Target: Sporulation protein, from Streptomycetaceae

Target sequence: MKRGTAAYEAAQEAMAEILLERARNGDRPIQYGELSKLLEEQGHNVPAHSVEMDLLLADVSRQESPDRKKAMLSAMVVFKDPNKREPGAGFYRLAREEFARKGDNMTIWGKEMERLARDYRQG

Starting binder, a 65-residue minibinder and the first baseline: MSVIELLKSLIKAFRIFFRLVDEIIENNKKKGKSPEETIKQIEKHGKQLIKRAKRIIRDIERELQ

Here is the predicted structure of the unmutated complex.
């Protein structure tokens, strides 16, 4: 699916809702494969390791933080591998280039997880 | 999020749904899919739209308190 199509926009809204609910509840980060499965159950075909997944995650973070001051929801999506349980390169690129986050990857991700709790957690 | 912003989100959700229905119908015609399969696909997205609308309405109620 392509940016600008109704299918893409519907998937973007579904992804935002899934990630917002998890952030509000203080749930653990979700794996790419888990997110792909939840989207498929709602009728959105977004393969876990796809250009579409990367584009949607970036667009969800942009959509939910128009001024780039709120936490990036894409920080909640991580690899399955227990030795690499962190977001992919696209998250760190977006964080540095558009959200002006500073530091090495672990510093950026750690601070973004703190911002998620501060900005979204309810109760 | 203000009540106005929440209402805009609700309108946006419906606009996306109508565009999605048009795309589904067009794409399924090109692929030769049955009307029954097309209706099932539309129904699946419609159920998700209703769930999202209910959540937005609850958020509006919360903001009015």
């Amino acid at each position: 699916m392509k940016r600008g199509t109704a299918a893409y926009e519907a998937a973007q809204e579904a992804m935002a809702e899934i990630l917002l609910e998890r952030a509000r509840n203080g749930d653990r980060p979700i794996q790419y494969g888990e997110l792909s499965k939840l989207l498929e159950e709602q009728g959105h075909n977004v393969p876990a390791h796809s250009v579409e997944m990367d584009l949607l995650l970036a667009d969800v973070s942009r959509q939910e933080s128009p001024d780039r001051k709120k936490a990036m929801l894409s920080a909640m999506v991580v690899f399955k591998d227990p030795n690499k349980r962190e977001p992919g390169a696209g998250f760190y690129r977006l964080a540095r280039e558009e959200f002006a986050r500073k530091g090495d990857n672990m510093t950026i991700w750690g601070k973004e997880m703190e911002r998620l709790a501060r900005d979204y957690r309810q109760g | 999020m203000s009540v106005i912003e929440l209402l805009k989100s609700l309108i946006k959700a419906f606009r996306i749904f109508f565009r999605l229905v048009d795309e589904i119908i067009e794409n399924n015609k090109k692929k030769g899919k049955s009307p029954e399969e097309t209706i099932k696909q539309i129904e699946k997205h419609g159920k998700q739209l209703i769930k999202r609308a209910k959540r937005i309405i609850r958020d509006i109620e919360r903001e009015l308190q």

The structures and the binding effects below are all computed, not measured; they are plausible, but they remain predictions.

## Mutant 1: positions 12, 23 and 45

This mutant carries p.Lys12Ser, p.Glu23Lys and p.His45Arg, and it ranks far worse than the baseline, which stays in place. In the baseline, Lys12 on helix 1 pairs with target Glu13, Glu23 hydrogen-bonds to the backbone of target Ala6 and Ala7, and His45 on helix 2 rests against target Gly43. The model finds no reliable placement for the mutant. Ser12 is too short and uncharged to replace the salt bridge, which may contribute.

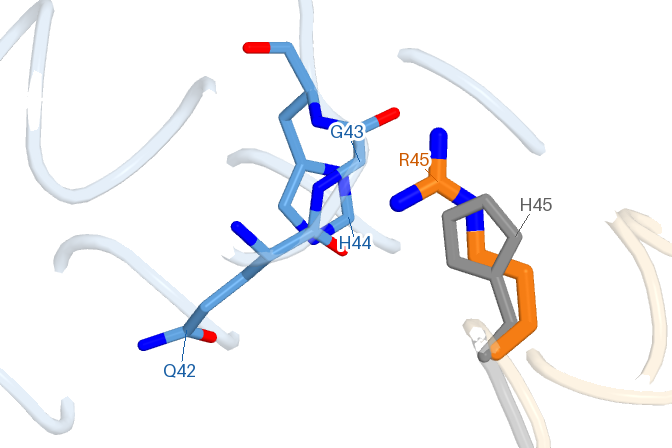
p.His45Arg laid onto the earlier design's pose, with the old side chain in gray, the new one in orange, and target Gln42, Gly43 and His44 in blue. The close-ups each come from a single predicted structure, whose polar contacts are dashed; a bond that most other predictions lack is treated as absent in the text.

## Mutant 2: positions 23 and 44

With p.Glu23Ser and p.Lys44Asn, the predicted effect is strongly negative, so the baseline is kept. Glu23 reaches the backbone of target Ala6 and Ala7, while Lys44, on helix 2, lies against target Gly43. The new complex is not predicted with confidence. Both replacements are shorter, so lost reach is a likely factor, though the pair can't be separated.

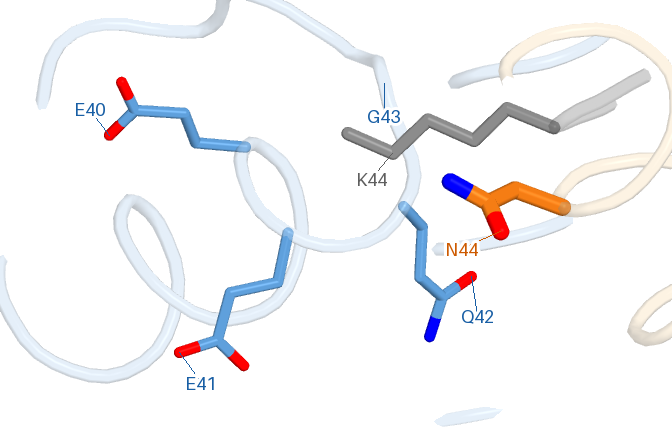
p.Lys44Asn beside target Glu40, Glu41, Gln42 and Gly43.

## Mutant 3: positions 19, 44 and 52

p.Arg19Thr, p.Lys44Glu and p.Arg52Tyr together underperform the baseline by a wide margin in silico, and none is carried forward. Arg19 on helix 1 pairs with target Glu9, packs against target Ala6 and hydrogen-bonds to the backbone of target Gly4. Arg52 on helix 2 pairs with target Glu13. Thr and Tyr carry no positive charge, so both salt bridges are probably lost. The mutant's own pose is too uncertain to check.

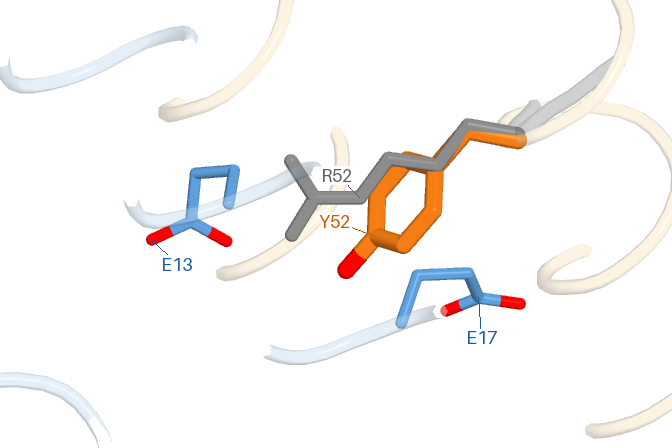
p.Arg52Tyr laid onto the earlier design's pose, near target Glu13 and Glu17.

## Mutant 4: positions 20, 23 and 45

The changes are p.Leu20Ala, p.Glu23Gln and p.His45Arg; predicted affinity decreases greatly and the baseline stands. Leu20 on helix 1 packs against target Ala6 and Ala7, next to the backbone contacts of Glu23. Ala20 offers less nonpolar surface, a plausible part of the loss. Gln23 is close in size to Glu but neutral, and this mutant doesn't show whether that matters by itself.

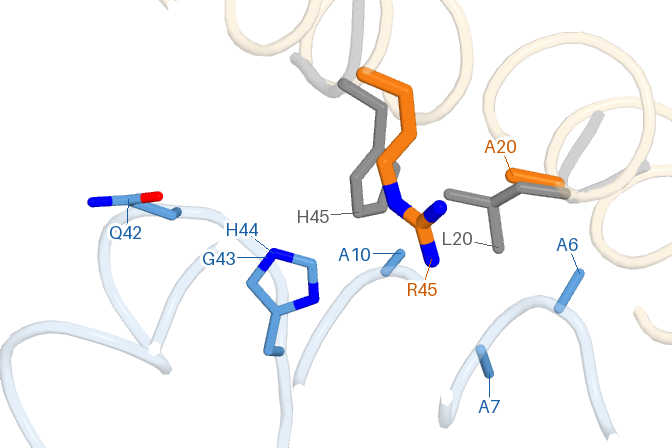
p.Leu20Ala and p.His45Arg laid onto the earlier design's pose, with target Ala6, Ala7, Ala10, Gln42, Gly43 and His44.

## Mutant 5: positions 19 and 48

Combining p.Arg19Tyr with p.Gln48Glu gives a mutant that ranks far worse, leaving the baseline unchanged. Arg19 holds target Glu9 through a salt bridge, and Gln48 on helix 2 packs against target Gln42. Tyr is large and aromatic but can't replace Arg's positive charge, which probably hurts here. No dependable interface is predicted, so the role of Glu48 stays open.

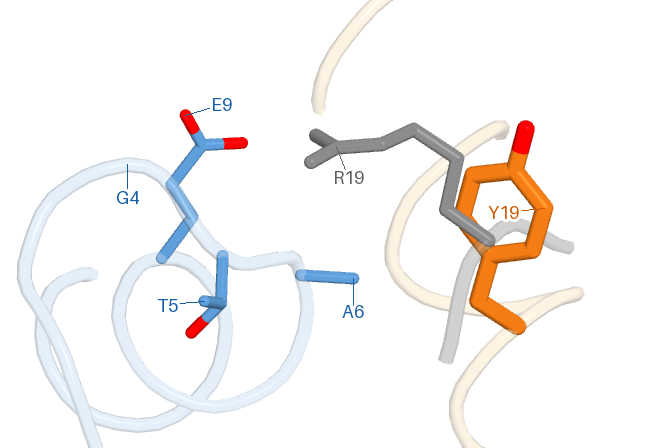
p.Arg19Tyr beside target Gly4, Thr5, Ala6 and Glu9.

## Mutant 6: positions 19 and 23

p.Arg19Leu plus p.Glu23Asp is heavily outperformed by the baseline in silico, and neither change is kept. These helix 1 residues both work near the start of the target's first helix: Arg19 at Gly4, Ala6 and Glu9, Glu23 at Thr5, Ala6 and Ala7. Leu19 can't form the salt bridge, and Asp23 keeps the charge on a shorter side chain. Either could matter, but the model offers no trustworthy pose to decide.

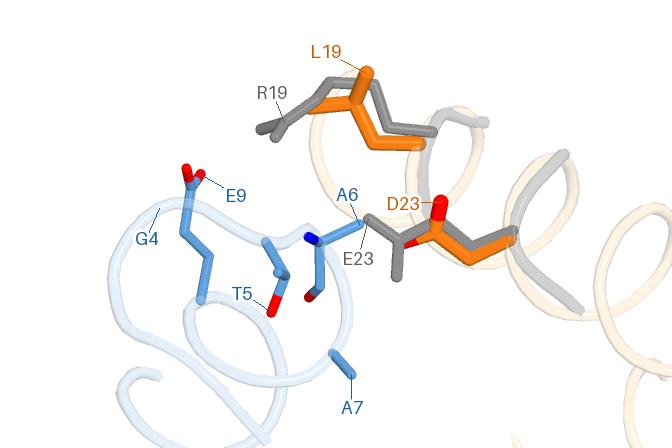
p.Arg19Leu and p.Glu23Asp laid onto the earlier design's pose, with target Gly4, Thr5, Ala6, Ala7 and Glu9.

## Mutant 7: positions 9 and 13

Here p.Ser9Met and p.Ala13Ser go in together, and the mutant ranks far better, becoming the new baseline. Neither original helix 1 residue has a steady target contact. Ser13 now hydrogen-bonds to target Glu13, while Met9 only grazes target Glu64. Elsewhere, binder Lys51 pairs with target Glu21 and Asp59 with target Arg24, although Lys12 loses its salt bridge. The added polar contact at position 13 fits the gain, but the two changes aren't tested apart.

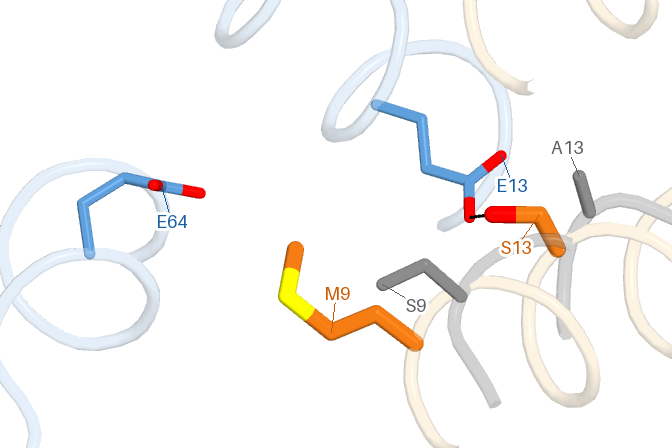
p.Ser9Met and p.Ala13Ser near target Glu13 and Glu64.

## Mutant 8: positions 5 and 45

For p.Glu5Gln with p.His45Gln, the predicted effect is positive, and both changes enter the baseline. Glu5 on helix 1 has no steady contact, and Gln5 makes only a slight one with target Pro66. On helix 2, His45 gives up its packing on target Gly43, and Gln45 hydrogen-bonds to the backbone of target Gln42 instead. Binder Met1 also settles against target Glu64 and Pro66. Gln's polar side chain seems to suit this loop edge, though credit remains shared.

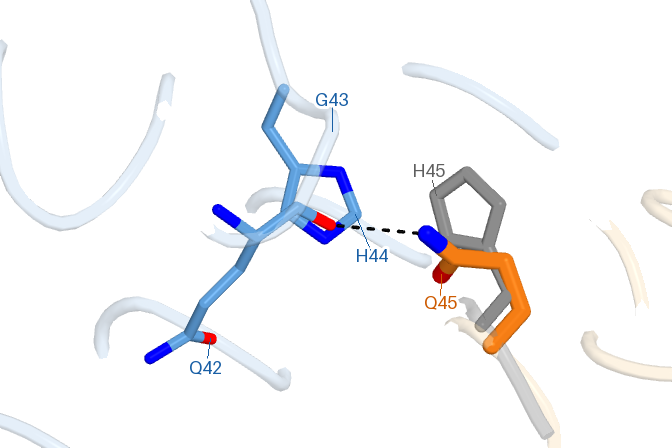
p.His45Gln beside target Gln42, Gly43 and His44.

## Mutant 9: positions 16 and 48

p.Ile16Arg and p.Gln48Arg make predicted affinity decrease sharply, so the baseline is retained. Ile16, on helix 1, packs against target Glu9, Ala10 and Glu13; Gln48 packs against target Gln42. Arg might look attractive beside two Glu residues, yet no confident complex results. Its bulk may be hard to fit where Ile packs, but Arg48 could be equally responsible.

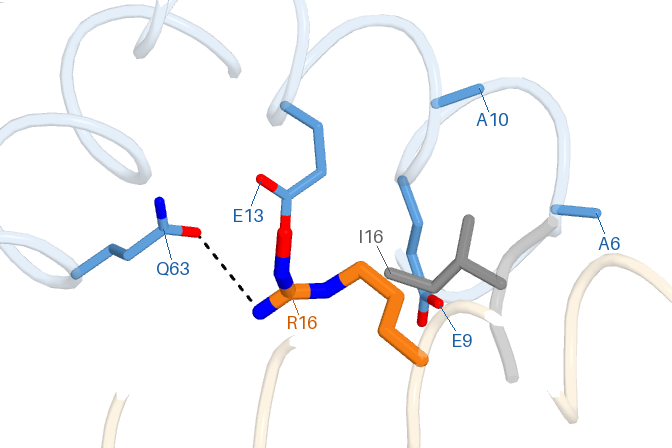
p.Ile16Arg with target Ala6, Glu9, Ala10, Glu13 and Gln63.

## Mutant 10: positions 44 and 52

Two conservative changes, p.Lys44Arg and p.Arg52Lys, rank far worse than the baseline and are dropped. This time the interface is resolved. Arg44 still packs on target Gln42, whereas Lys52 keeps the salt bridge with target Glu13 but loses the one with target Glu17. Ser13 also loses its hydrogen bond to target Glu13, and Met1 its packing. Keeping the charge at position 52 is evidently not the same as keeping Arg's contacts, though the size of the drop isn't fully explained.

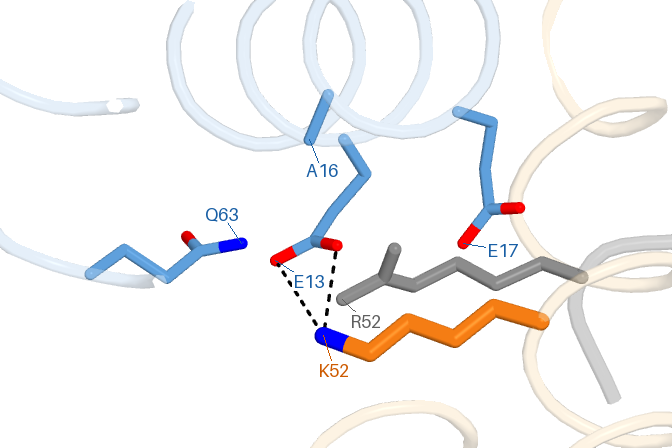
p.Arg52Lys beside target Glu13, Ala16, Glu17 and Gln63.

## Mutant 11: positions 19, 23 and 55

p.Arg19His, p.Glu23His and p.Arg55Lys arrive together and greatly underperform the baseline in silico; it remains as it was. Arg55 on helix 2 pairs with target Glu17 but also sits near the like-charged target Arg24. Lys55 keeps the positive charge. His19 is a weaker candidate for pairing with target Glu9, since His is mostly neutral near neutral pH, and His23 gives up Glu's negative charge. The pose is unresolved, so blame can't be assigned.

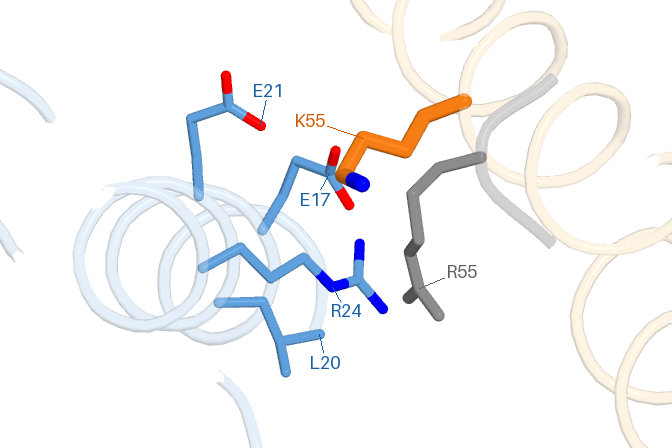
p.Arg55Lys near target Glu17, Leu20, Glu21 and Arg24.

## Mutant 12: positions 16, 52 and 59

With p.Ile16Val, p.Arg52Gln and p.Asp59Asn, the predicted effect is strongly negative and the baseline holds. Arg52 pairs with target Glu13 and Glu17, and Asp59, farther along helix 2, with target Arg24. Gln and Asn are neutral, so these salt bridges likely disappear. Val16 is only slightly smaller than Ile, and its own effect is hidden by the others.

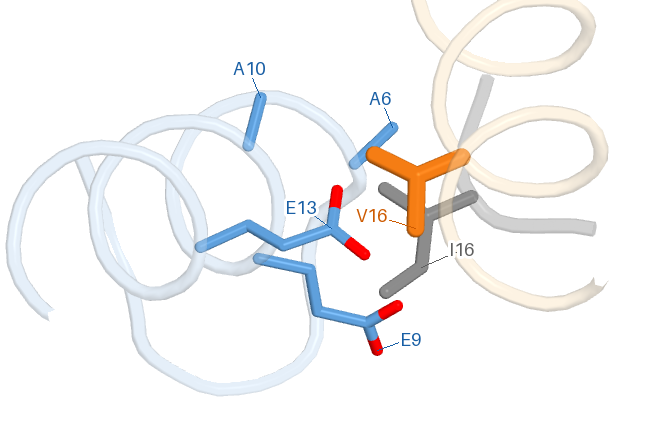
p.Ile16Val with target Ala6, Glu9, Ala10 and Glu13.

## Mutant 13: positions 12 and 20

p.Lys12Asn and p.Leu20Ile together rank far worse, and the baseline goes on unchanged. Lys12 now makes only light contact with target Glu9 and Glu13, while Leu20 packs on target Ala6. Ile has the same size and greasiness as Leu but a different shape. The contacts give no clear reason for so large a drop, and the mutant lacks a confident pose.

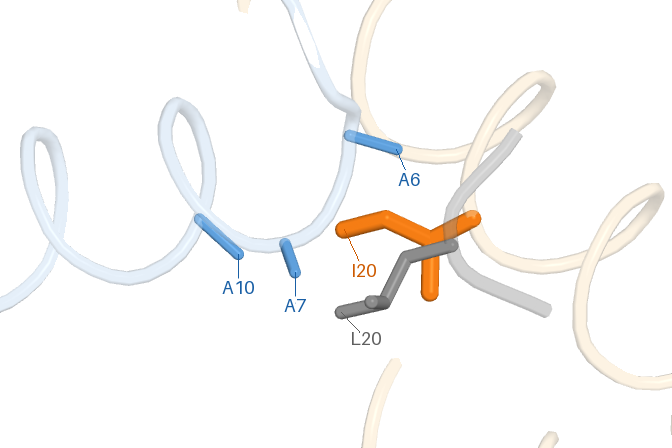
p.Leu20Ile beside target Ala6, Ala7 and Ala10.

## Mutant 14: positions 19 and 51

Pairing p.Arg19Tyr with p.Lys51Arg lowers predicted affinity by a large amount, so neither is adopted. Lys51 on helix 2 pairs with target Glu21, and Arg51 preserves that charge. Tyr19 doesn't preserve the one facing target Glu9, which makes it the likelier problem. That is an inference only, because the predicted complex is again unreliable.

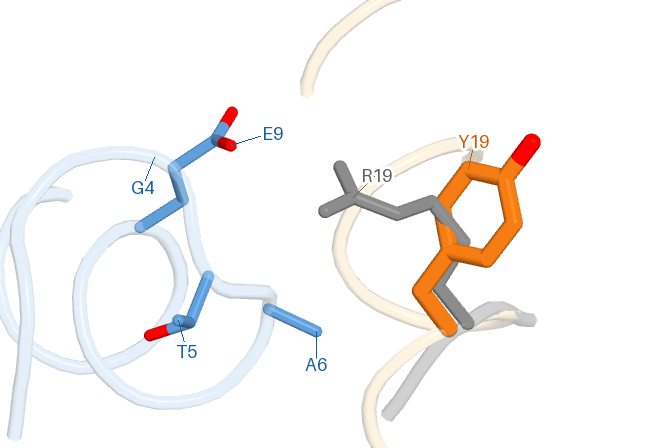
p.Arg19Tyr laid onto the earlier design's pose, with target Gly4, Thr5, Ala6 and Glu9.

## Mutant 15: positions 16 and 44

p.Ile16Lys and p.Lys44Tyr form a mutant that the baseline outperforms by far in silico. Nothing is carried over. Ile16 packs among target Glu9, Ala10 and Glu13, and Lys44 against target Gln42. Lys16 brings a long charged chain to a packed spot, which may cost more than its attraction to Glu returns. Tyr44 is an equally possible culprit, and no settled pose separates them.

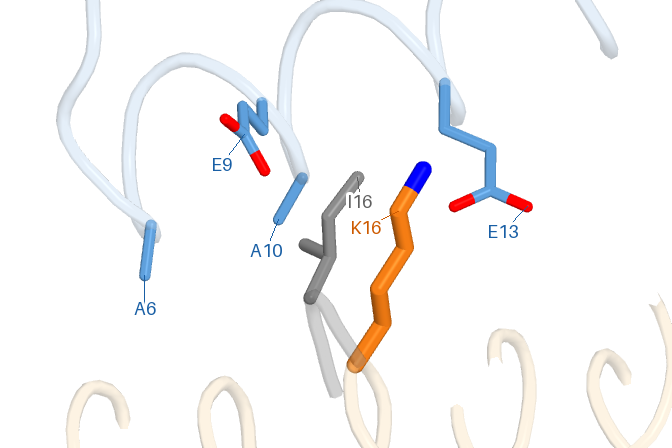
p.Ile16Lys near target Ala6, Glu9, Ala10 and Glu13.

## Mutant 16: positions 12 and 62

The changes p.Lys12Arg and p.Arg62His rank far worse, and the baseline survives. Arg12 touches target Glu9 and Glu13 as lightly as Lys12 does. His62, on helix 2, no longer places a like charge near target Arg24, which should help if anything. Met1 loses its packing and Lys51 its salt bridge with target Glu21, but Glu23 regains a backbone hydrogen bond at target Ala6. These mixed contacts don't explain the size of the loss.

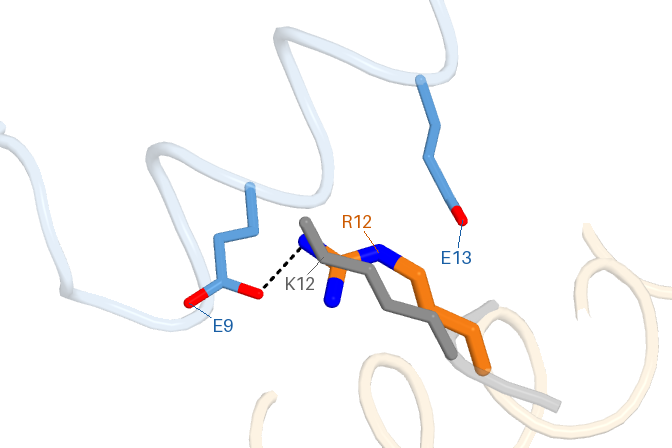
p.Lys12Arg beside target Glu9 and Glu13.

## Mutant 17: positions 44, 45 and 51

p.Lys44Arg, p.Gln45Leu and p.Lys51Ala are combined here; the predicted effect is strongly negative, and the baseline is untouched. Gln45 hydrogen-bonds to the backbone of target Gln42, and Lys51 pairs with target Glu21. The side chains of Leu and Ala can do neither job, a reasonable explanation for at least part of the loss. The mutant's interface isn't confidently modelled.

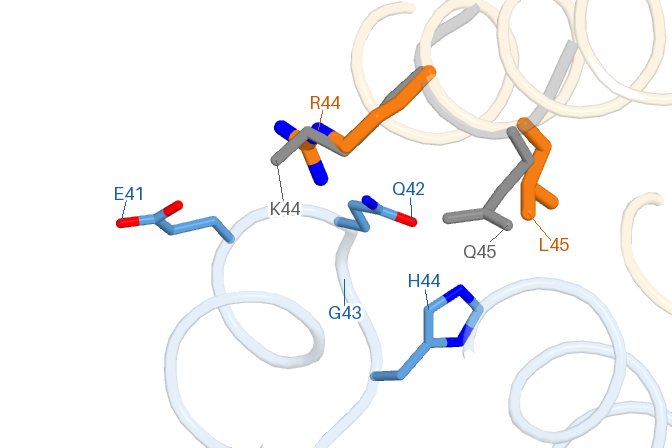
p.Lys44Arg and p.Gln45Leu laid onto the earlier design's pose, with target Glu41, Gln42, Gly43 and His44.

## Mutant 18: positions 51, 52 and 62

This mutant has p.Lys51Glu, p.Arg52Gln and p.Arg62His, and its predicted affinity falls far below the baseline's, which stays. Lys51 faces target Glu21, and Arg52 faces target Glu13 and Glu17. Glu51 would set like charges against each other, while Gln52 removes a positive charge from an acidic patch. Both changes run against the local electrostatics, though the prediction yields no firm pose.

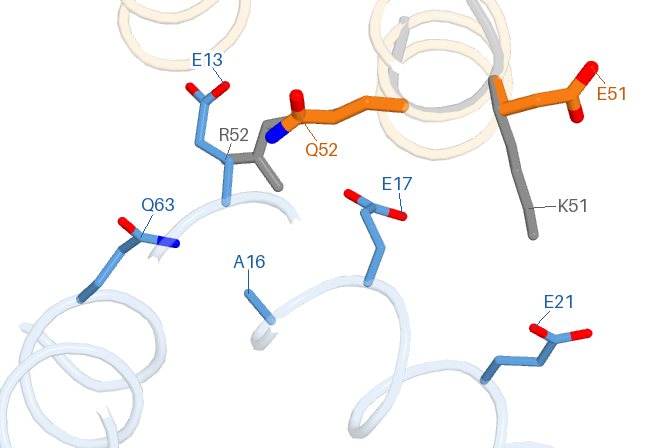
p.Lys51Glu and p.Arg52Gln laid onto the earlier design's pose, with target Glu13, Ala16, Glu17, Glu21 and Gln63.

## Mutant 19: positions 16, 18 and 62

p.Ile16Thr, p.Phe18Ala and p.Arg62Asn outperform the baseline in silico, and all three are carried forward. Thr16 still packs on target Glu9 and Ala10, loses contact with target Glu13, and adds a hydrogen bond to target Glu9. Position 18 has no steady target contact before or after. Asn62 removes a like charge near target Arg24. Lys51 loses its salt bridge, while Glu23 regains its hydrogen bond at target Ala6. A small polar side chain at position 16 fits the gain, but no single change can claim it.

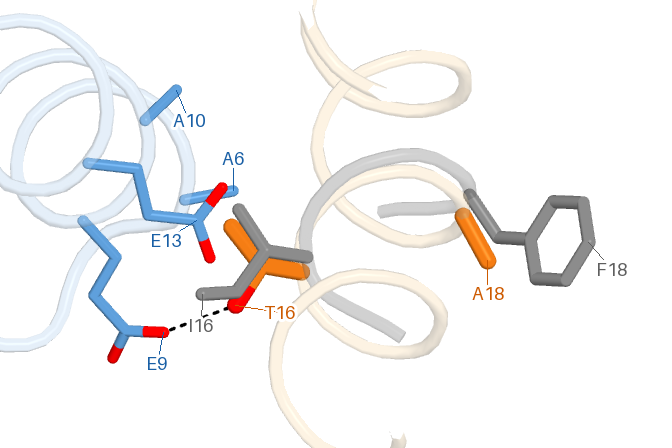
p.Ile16Thr and p.Phe18Ala near target Ala6, Glu9, Ala10 and Glu13.

## The overall best

Mutant 19 is the best design of the run, ranking far better than the start, with a confidently predicted interface.

Final sequence: MSVIQLLKMLIKSFRTFARLVDEIIENNKKKGKSPEETIKQIEKQGKQLIKRAKRIIRDIENELQ

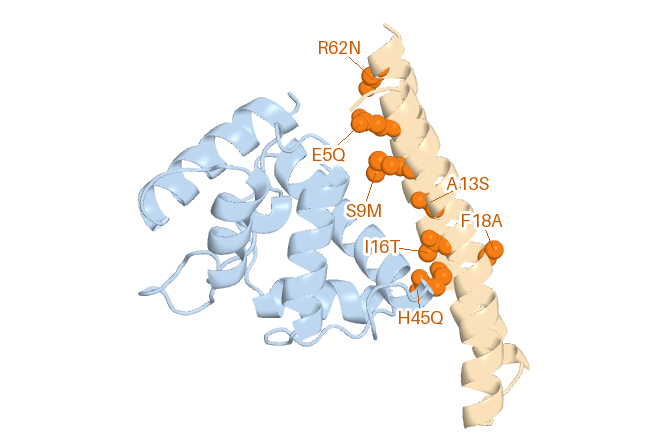
The whole final complex, with the target in pale blue, the binder in pale orange, and the side chains that differ from the start as orange spheres.

## What this target wants from a binder

The predictions favor positive charge facing the target's acidic helix. Arg19 meets target Glu9, Arg52 meets target Glu13 and Glu17, and Arg55 meets target Glu17. Every replacement at these positions ranks far worse, always in company, so the pattern is consistent but not proof for any one residue. Even Lys at position 52 loses a contact.

At the start of that helix, the predictions favor Glu23, which bonds to the backbone of target Ala6 and Ala7, and Leu20, which packs on target Ala6 and Ala10. No substitute tried at either position succeeds. Asp59 complements target Arg24, and its one neutral replacement fails alongside other changes.

Between the acidic residues, small polar side chains look useful: Ser13 and Thr16 both hydrogen-bond to target Glu. Arg and Lys at position 16 appear only in losing mutants, so nearby Glu residues alone don't justify a long charged chain.

Around target Gln42 to His44, Gln45 and Gln48 supply hydrogen bonds, and Lys44 adds packing and one more. Arg or Leu at position 45 is best avoided, as are the changes tried at 44 and 48, with the caveat that none is isolated. Lys51 looks less essential, since the final design does without its salt bridge, but reversing its charge remains a poor bet.